Biochemist: What is the target, and where does the binder sit?

Structural biologist: It is bacterial 1-(5-phosphoribosyl)-5-[(5-phosphoribosylamino)methylideneamino] imidazole-4-carboxamide isomerase, an enzyme of histidine biosynthesis. The site spans strands, loops and helices, mixing charged and nonpolar residues. All structures and outcomes here are computed predictions, not measurements.

Biochemist: The target sequence is: MVIYPAIDIRNGKCVRLLQGRAEDETVYADDPAEMARRWVGEGAQWLHVVDLDGAFEGAPRNTEALARICAASPVPVQTGGGLRTDTDLERVFAAGAARAVLGTRAAERPEDLAPLAARFGGDRLALGLDARDGKVRTRGWVGTCDADAPELARRAAEAGVGTLVYTDISRDGMMRGVNVDAMERMCRAVDCGVIASGGVSTADDVRALAALGCANLVGAIVGKALYEETVTLCGMRAAAGEP

The starting 77-residue minibinder, our first template, is: MLNYDLSSNKEVFFAYVNYLAAKKEGDTIVEDYLEENGMSVEEAKERAREAIIEVGREDLLEAFDEDPDELISIKRY

Folding the sequences together gives this model.
Amino acid sequence: MVIYPAIDIRNGKCVRLLQGRAEDETVYADDPAEMARRWVGEGAQWLHVVDLDGAFEGAPRNTEALARICAASPVPVQTGGGLRTDTDLERVFAAGAARAVLGTRAAERPEDLAPLAARFGGDRLALGLDARDGKVRTRGWVGTCDADAPELARRAAEAGVGTLVYTDISRDGMMRGVNVDAMERMCRAVDCGVIASGGVSTADDVRALAALGCANLVGAIVGKALYEETVTLCGMRAAAGEP
Amino acid sequence: MLNYDLSSNKEVFFAYVNYLAAKKEGDTIVEDYLEENGMSVEEAKERAREAIIEVGREDLLEAFDEDPDELISIKRY
């Protein structure tokens, strides 16, 4: 399984939305391409890039910074943050992204996924699902209800989407460990690749994920722990069984 | 150290999201920062809500009002 170092972009800079006395939101680099070079230099095989301004505003806001990251990175980059339209996807692919992560749009309009996968290729798309107890809150229809995350993920995989980024939202941004049981249940429910997210903070978390023996558990996203230097990328890659 | 432009509703939105994350861990650093700069948590919440409406993201309002974990996680996609 592959470790995905996370790069969060706000106002064109690499940041973390953290809490703690010395470790609140910190500008780690004025040019996010420097963080990309660091993670690549430490052996990253993929980067996970989030446009925080785009996620909030519902449209890409940092494609220039994304382009600098992709130009600095000999390894593939996946990116998300406010990607809603075919034009949004065209912009991030033109910037050099290998894969686009769709969140809110996919959860609310899953019927759109097959046309997108047909147009852009299923290996260029990921579905981002944020769940608590296997449920995703749906919006923009008659009433609000909790949707079954495995069911949405199966629909995406059947539509041709090649990758799922699955987050336990109770653990996101926290150093409380990954929800291994939730990741196992999702990996057994879908045929696409699964990237674990939320609370992946120690080499033991990564070893627990690797020990599941799920062939479709293809990666884990790591953020806070790498930036706070409580783990090394080398140590996390070793725990994942990366060459 | 915290460095938000509290004259900007968008910046207050990100400060409020960070407050929610800090609160889950029992950490008052964001709340103390807001108070030190003349802004209550209640005022930050109202400003963050205004920011959501200003950018046309009314789809976020239910999470904003009822599900802080989902609001914290919006930054992923």
């Amino acid at each position: 399984m592959v470790i995905y170092p996370a790069i969060d972009i706000r106002n064109g800079k690499c940041v973390r939305l953290l809490q703690g006395r010395a470790e609140d939101e910190t500008v780690y680099a004025d040019d996010p391409a420097e963080m990309a070079r660091r993670w690549v230099g430490e052996g990253a095989q993929w980067l996970h890039v989030v446009d925080l301004d785009g996620a909030f505003e519902g449209a890409p806001r940092n494609t220039e910074a994304l382009a600098r990251i992709c130009a600095a990175s000999p390894v593939p980059v996946q990116t998300g943050g406010g990607l809603r339209t075919d034009t949004d996807l065209e912009r991030v692919f033109a910037a050099g992204a290998a894969r686009a992560v769709l969140g809110t749009r996919a959860a609310e309009r899953p019927e759109d996924l097959a046309p997108l996968a047909a147009r852009f290729g299923g290996d260029r798309l990921a579905l981002g699902l944020d769940a608590r107890d296997g449920k995703v809150r749906t919006r923009g229809w008659v009433g609000t209800c909790d949707a079954d995350a495995p069911e949405l993920a199966r629909r995406a995989a059947e539509a041709g989407v090649g990758t799922l980024v699955y987050t336990d939202i109770s653990r996101d941004g926290m150093m409380r460990g990954v929800n291994v049981d939730a990741m196992e249940r999702m990996c057994r429910a879908v045929d696409c690749g699964v990237i674990a997210s939320g609370g992946v903070s120690t080499a033991d978390d990564v070893r627990a994920l690797a020990a599941l023996g799920c062939a479709n558990l293809v990666g884990a996203i790591v953020g806070k722990a790498l930036y706070e230097e409580t783990v090394t990328l080398c140590g996390m890659r070793a725990a994942a069984g990366e060459p | 150290m915290l460095n938000y432009d509290l004259s900007s509703n968008k910046e207050v939105f990100f400060a409020y999201v960070n407050y929610l994350a800090a609160k889950k861990e029992g950490d008052t650093i964001v709340e103390d920062y807001l108070e030190e700069n003349g802004m209550s948590v209640e005022e930050a919440k109202e400003r963050a809500r205004e920011a959501i409406i200003e950018v046309g993201r009314e789809d976020l309002l239910e999470a904003f009002d009822e599900d802080p974990d989902e609001l914290i996680s919006i930054k992923r996609y």

Its Met1 grazes target Asp24 and Glu25. Would you expect M1H to destabilise the complex?

Structural biologist: No, predicted stability stays about the same, so we keep the template. His1 hydrogen-bonds to target Asp24 backbone to backbone, which needs no particular side chain.

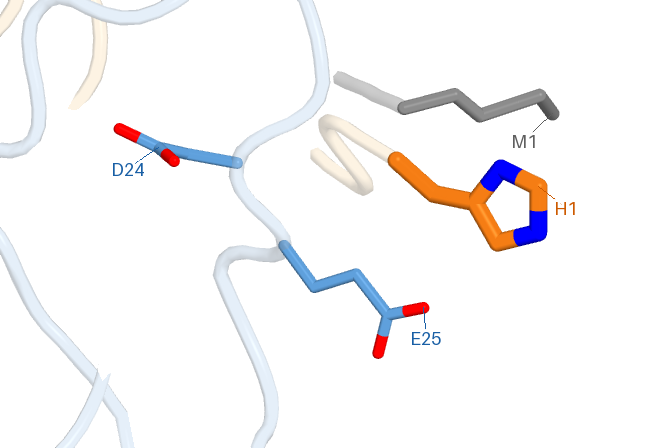
M1H near target Asp24 and Glu25, with the old side chain gray, the new one orange and target residues blue. Each close-up shows one of several predicted models, with close polar atoms joined by dashes; some don't hold up in repeat predictions, and the text doesn't count them.

Biochemist: Ala21, in the binder's first helix, brushes target Gln19. Does A21E make a better binder?

Structural biologist: It is predicted to, and this candidate becomes the template. Glu21 has no lasting target contact, but the binder shifts and its Glu66 pairs with target Arg139, so the benefit may be indirect.

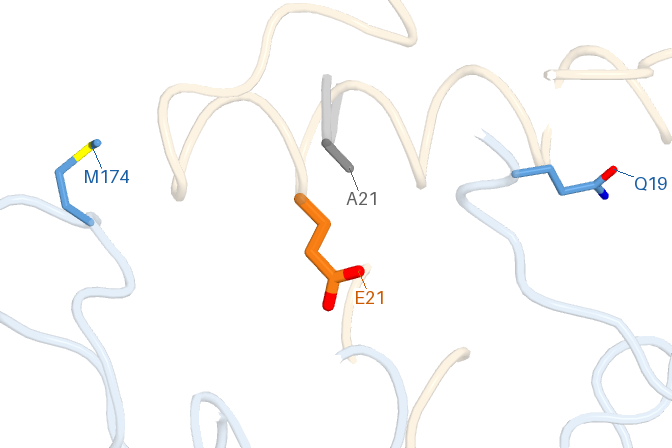
A21E with target Gln19 and Met174.

Biochemist: Consider N18R, E25K and I74Y together. Binder Asn18 has no steady partner, Glu25 pairs with target Lys224, and Ile74 rests on target Ala55. Is binding raised, lowered or preserved?

Structural biologist: Lowered, in the prediction. Arg18 and Tyr74 make only glancing contacts, while Lys25 meets target Gln19 and sits near Lys224. Repulsion may contribute, but the mutations aren't separated.

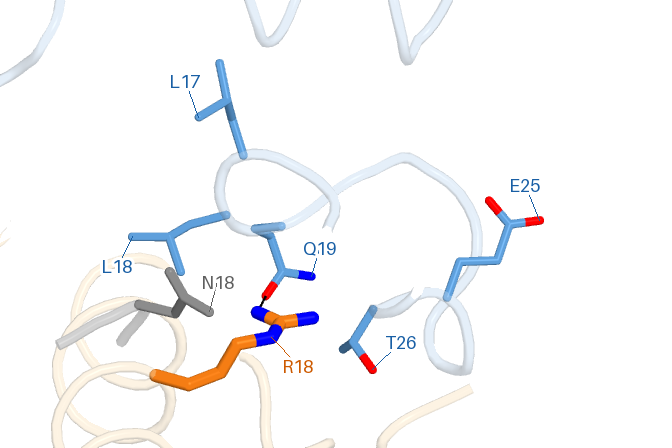
N18R with target Leu18, Gln19 and Glu25.

Biochemist: Say whether N18W alone, at that unengaged first-helix position, raises binding.

Structural biologist: It doesn't; predicted binding is flat, and Asn18 stays. Trp18 lies against target Val15 and Arg16, but that added contact apparently brings little.

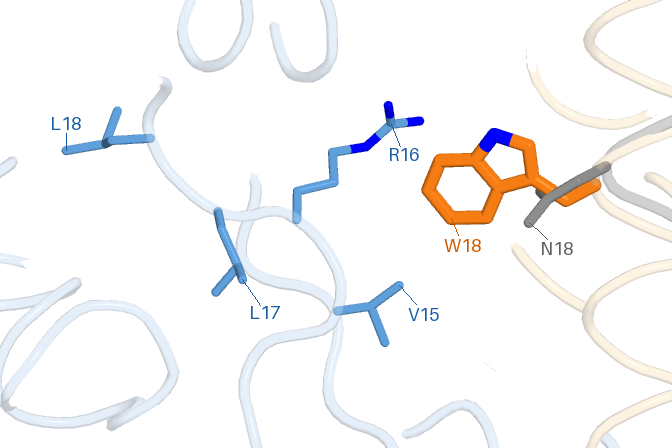
N18W with target Val15 and Arg16.

Biochemist: The binder's terminal Tyr77 nestles against target Val101, Gly128, Leu129 and Val165, and hydrogen-bonds to Asp130 and Thr167. Does Y77R give the target a stronger partner?

Structural biologist: No, a much weaker one is predicted. Arg77 forms a salt bridge with target Asp130 but loses Val101 and Leu129. Charge pairing probably cannot replace the ring's fit against these strands.

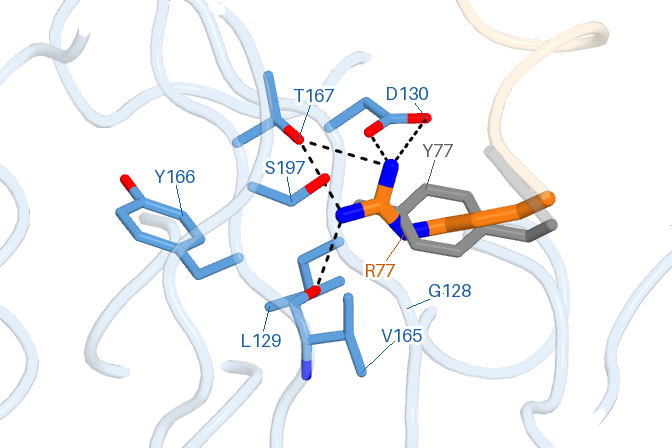
Y77R with target Gly128, Asp130, Val165 and Thr167.

Biochemist: I'm thinking about F13L, where the first helix leans on target Phe56. Worth it?

Structural biologist: Probably, yes. A gain is predicted, and this becomes the template. Leu13 still touches Phe56, binder Val17 joins it, and binder Phe14 reaches target Asp53. The smaller side chain may let the helix settle more snugly.

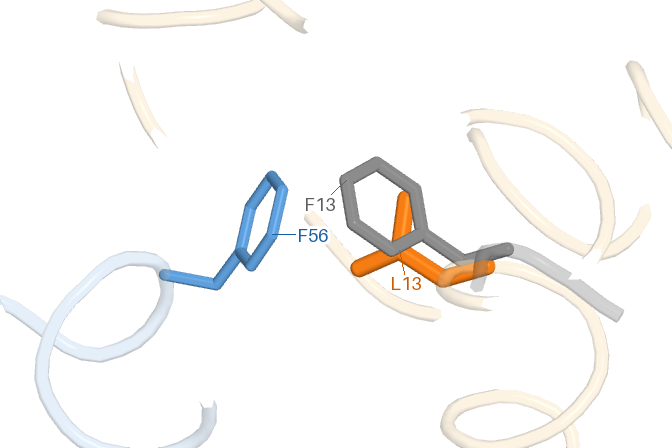
F13L with target Phe56.

Biochemist: Nearby, binder Glu11 pairs with target Arg10 and hydrogen-bonds to Asn11. Would E11D destabilise the complex?

Structural biologist: Yes, that is the prediction. Asp11 keeps both interactions, so they don't explain it. Its shorter reach may tug the helix, since the new contacts of binder Phe14 and Val17 disappear.

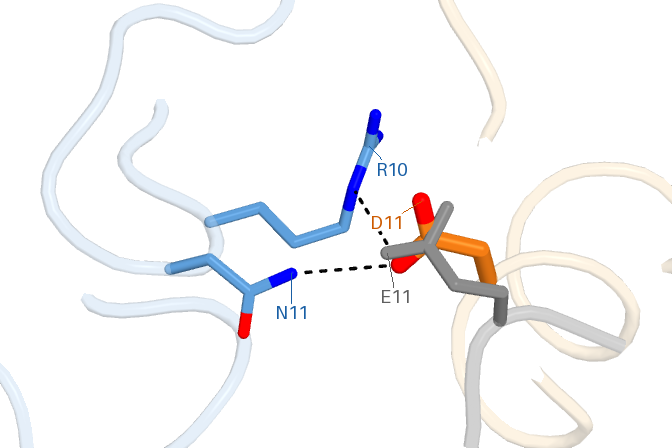
E11D with target Arg10 and Asn11.

Biochemist: Binder Asn18 is still unengaged, Lys24 skims target Ile169 and Gly173, and Asp27, in a loop, pairs with target Lys224. Do N18D, K24L and D27N make a better binder?

Structural biologist: Yes, as modelled, and all three enter the template. Leu24 lies against target Ile169 and makes a backbone hydrogen bond with Met175, while Asp18 and Asn27 have no stable partners. Leucine is a plausible contributor, though this candidate cannot assign credit.

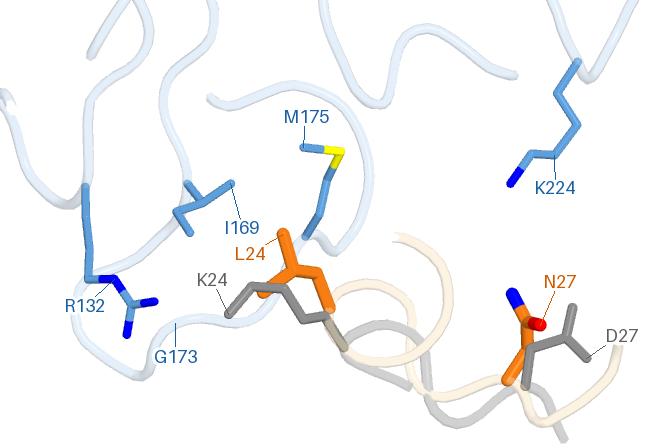
K24L and D27N with target Ile169, Met175 and Lys224.

Biochemist: Consider F14D. This first-helix ring sits among target Arg10, Leu52, Asp53 and Phe56. Does binding rise, fall or hold?

Structural biologist: It is predicted to fall sharply. Asp14 forms a salt bridge with Arg10 but loses the others, probably leaving a nonpolar patch poorly covered.

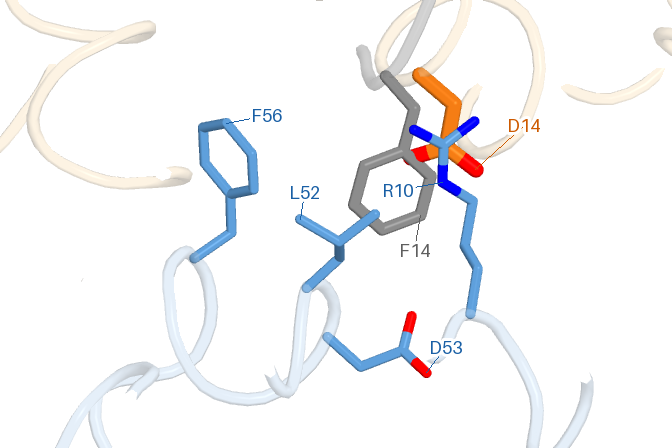
F14D with target Arg10, Leu52, Asp53 and Phe56.

Biochemist: Val55, in the binder's third helix, touches target Glu57. Say whether V55N raises binding.

Structural biologist: It doesn't; it greatly lowers predicted binding. Asn55 hardly reaches Glu57. A polar amide may fit poorly where valine's compact, nonpolar branch sits.

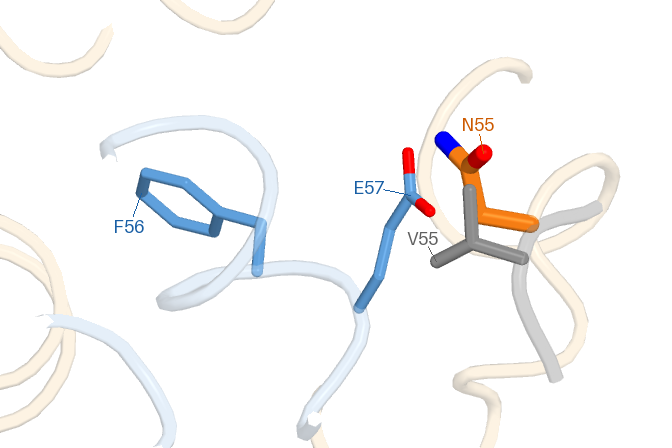
V55N with target Phe56 and Glu57.

Biochemist: Asp69, in the binder's fifth helix, bridges target Arg132 and Arg137. Would D69R make a stronger partner than the template?

Structural biologist: No, a far weaker one, by prediction. Those salt bridges vanish and Arg69 sits near Arg132, probably turning attraction into repulsion.

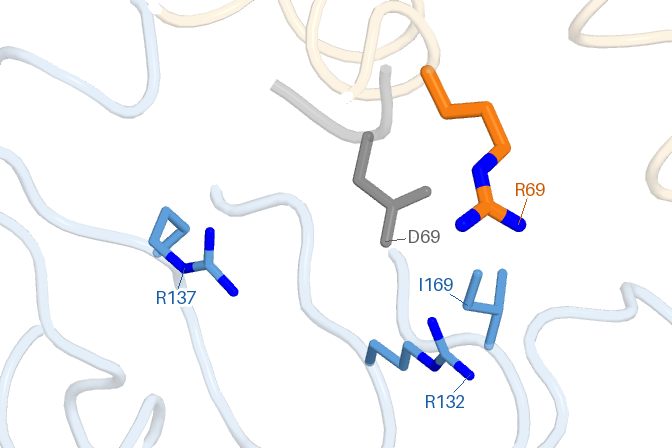
D69R with target Arg132, Arg137 and Ile169.

Biochemist: In the same helix, Arg76 pairs with target Asp130. Is R76W worth it?

Structural biologist: Probably not; binding is predicted to drop steeply. Trp76 meets target His48, Val50 and Ile221, and the binder shifts. Those contacts apparently cannot repay the lost salt bridge and the disturbance elsewhere.

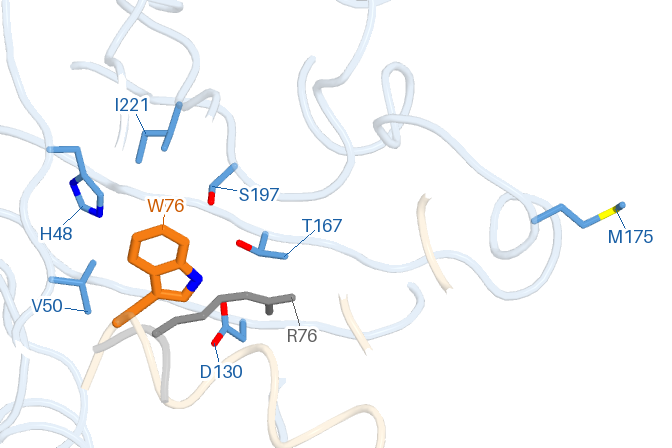
R76W with target His48, Val50, Asp130 and Ile221.

Biochemist: Back to binder Val55, against target Glu57. Would you expect V55A to destabilise the complex?

Structural biologist: Yes, severely, in the prediction. Ala55 touches target Phe56 instead. Taken with asparagine, this suggests that valine's size and shape matter as well as its nonpolar character.

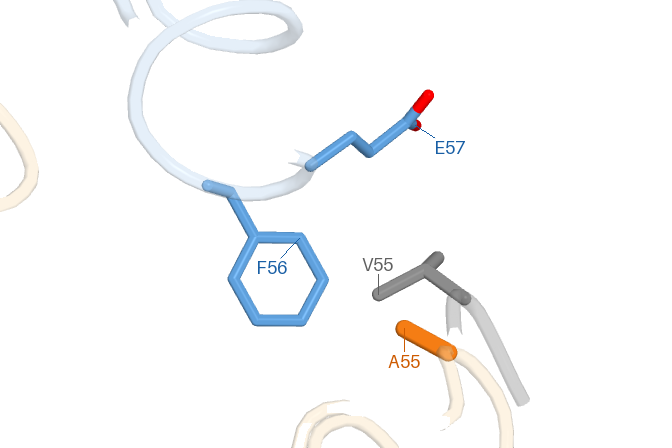
V55A with target Phe56 and Glu57.

Biochemist: Binder Leu24 contacts target Ile169 and the Met175 backbone. Does the reversal L24K make a better binder?

Structural biologist: No, a much worse one is predicted. Lys24 holds no target contact, and the binder repositions. This isolates position 24 and supports a role for leucine in the earlier gain, probably through nonpolar contact.

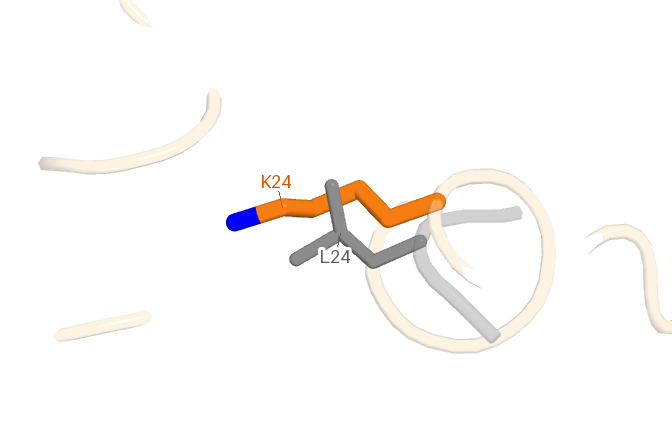
L24K, with the old binder laid onto the new pose.

Biochemist: Consider Y4W, F14E and V55I. Binder Tyr4, in a loop, rests on target Arg10, Phe14 covers the patch around target Phe56, and Val55 meets target Glu57. What happens to binding?

Structural biologist: A large loss is predicted. Trp4 only brushes target Arg10 and Leu17, and Ile55 contacts Phe56. Glu14 touches Phe56 and pairs with Arg10, but approaches the like-charged target Asp53. That echoes F14D, though any of these mutations could contribute.

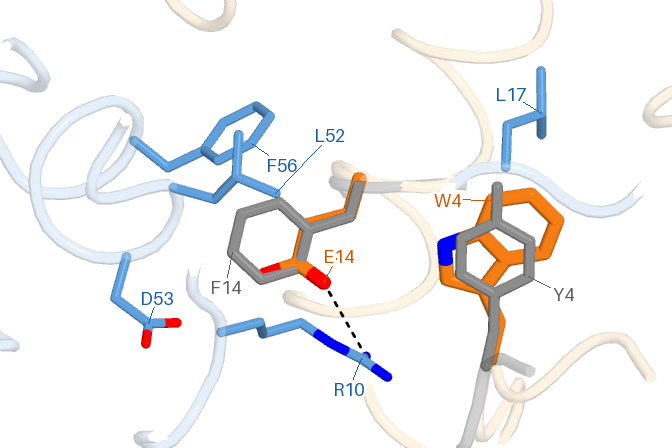
F14E and Y4W with target Arg10, Leu17, Asp53 and Phe56.

Biochemist: Binder Tyr77 still lies against the target's strands, bonded to Asp130 and Thr167. Say whether Y77E raises binding.

Structural biologist: It doesn't; computed binding is far lower. Glu77 pairs with target Arg105 and gives up the strand contacts. Neither charge seems able to stand in for tyrosine's ring and hydroxyl.

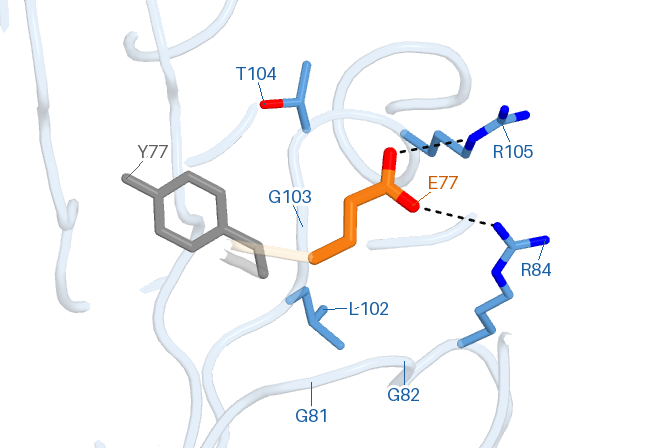
Y77E with target Gly82, Gly103 and Arg105.

Biochemist: Binder Leu24 again, beside target Ile169 and Met175: does L24F offer a stronger partner?

Structural biologist: No, a weaker one is expected. Phe24 touches target Ile169, Gly173 and Met175, but the backbone hydrogen bond is gone. The bulkier ring may hold the backbones apart.

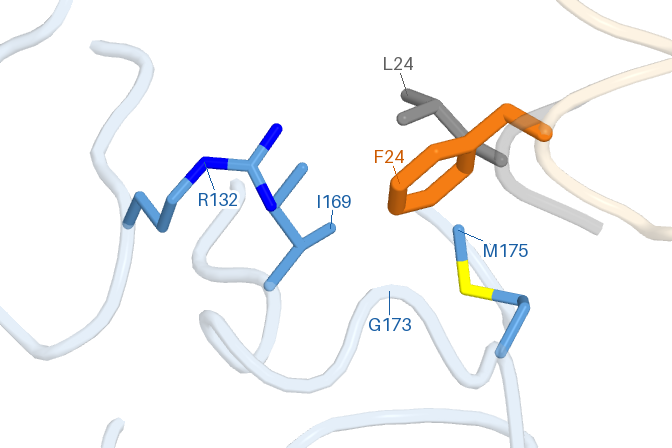
L24F with target Ile169, Gly173 and Met175.

Biochemist: Which candidate is best overall?

Structural biologist: The one carrying F13L, N18D, A21E, K24L and D27N. It is predicted to bind far better than the start, with a confidently modelled interface. Its sequence is: MLNYDLSSNKEVLFAYVDYLEAKLEGNTIVEDYLEENGMSVEEAKERAREAIIEVGREDLLEAFDEDPDELISIKRY

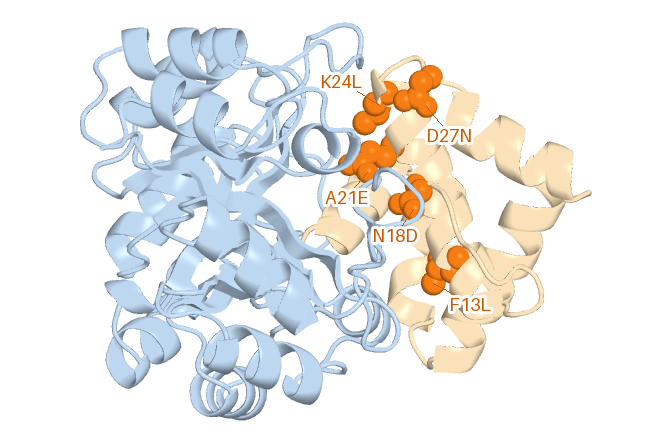
The final complex, with the target pale blue, the binder pale orange and side chains that differ from the start as orange spheres.

Biochemist: So what does this target want from a binder?

Structural biologist: The predictions favor closely fitting nonpolar side chains: binder Leu13, Phe14 and Val17 around target Phe56, Val55 against target Glu57, and Leu24 on target Ile169. At binder position 77 they favor tyrosine, which both covers the strands and hydrogen-bonds to them.

They also favor complementary charges: binder Glu11 by target Arg10, Asp69 by target Arg132 and Arg137, and Arg76 by target Asp130. Binder Glu21 seems to help indirectly, while the single changes at positions 1 and 18 make little difference.

They argue against putting charges in place of the nonpolar anchors, reversing Asp69, shortening Glu11 or Val55, or enlarging Leu24. A new salt bridge or a larger ring can cost more than it adds when it displaces an existing fit.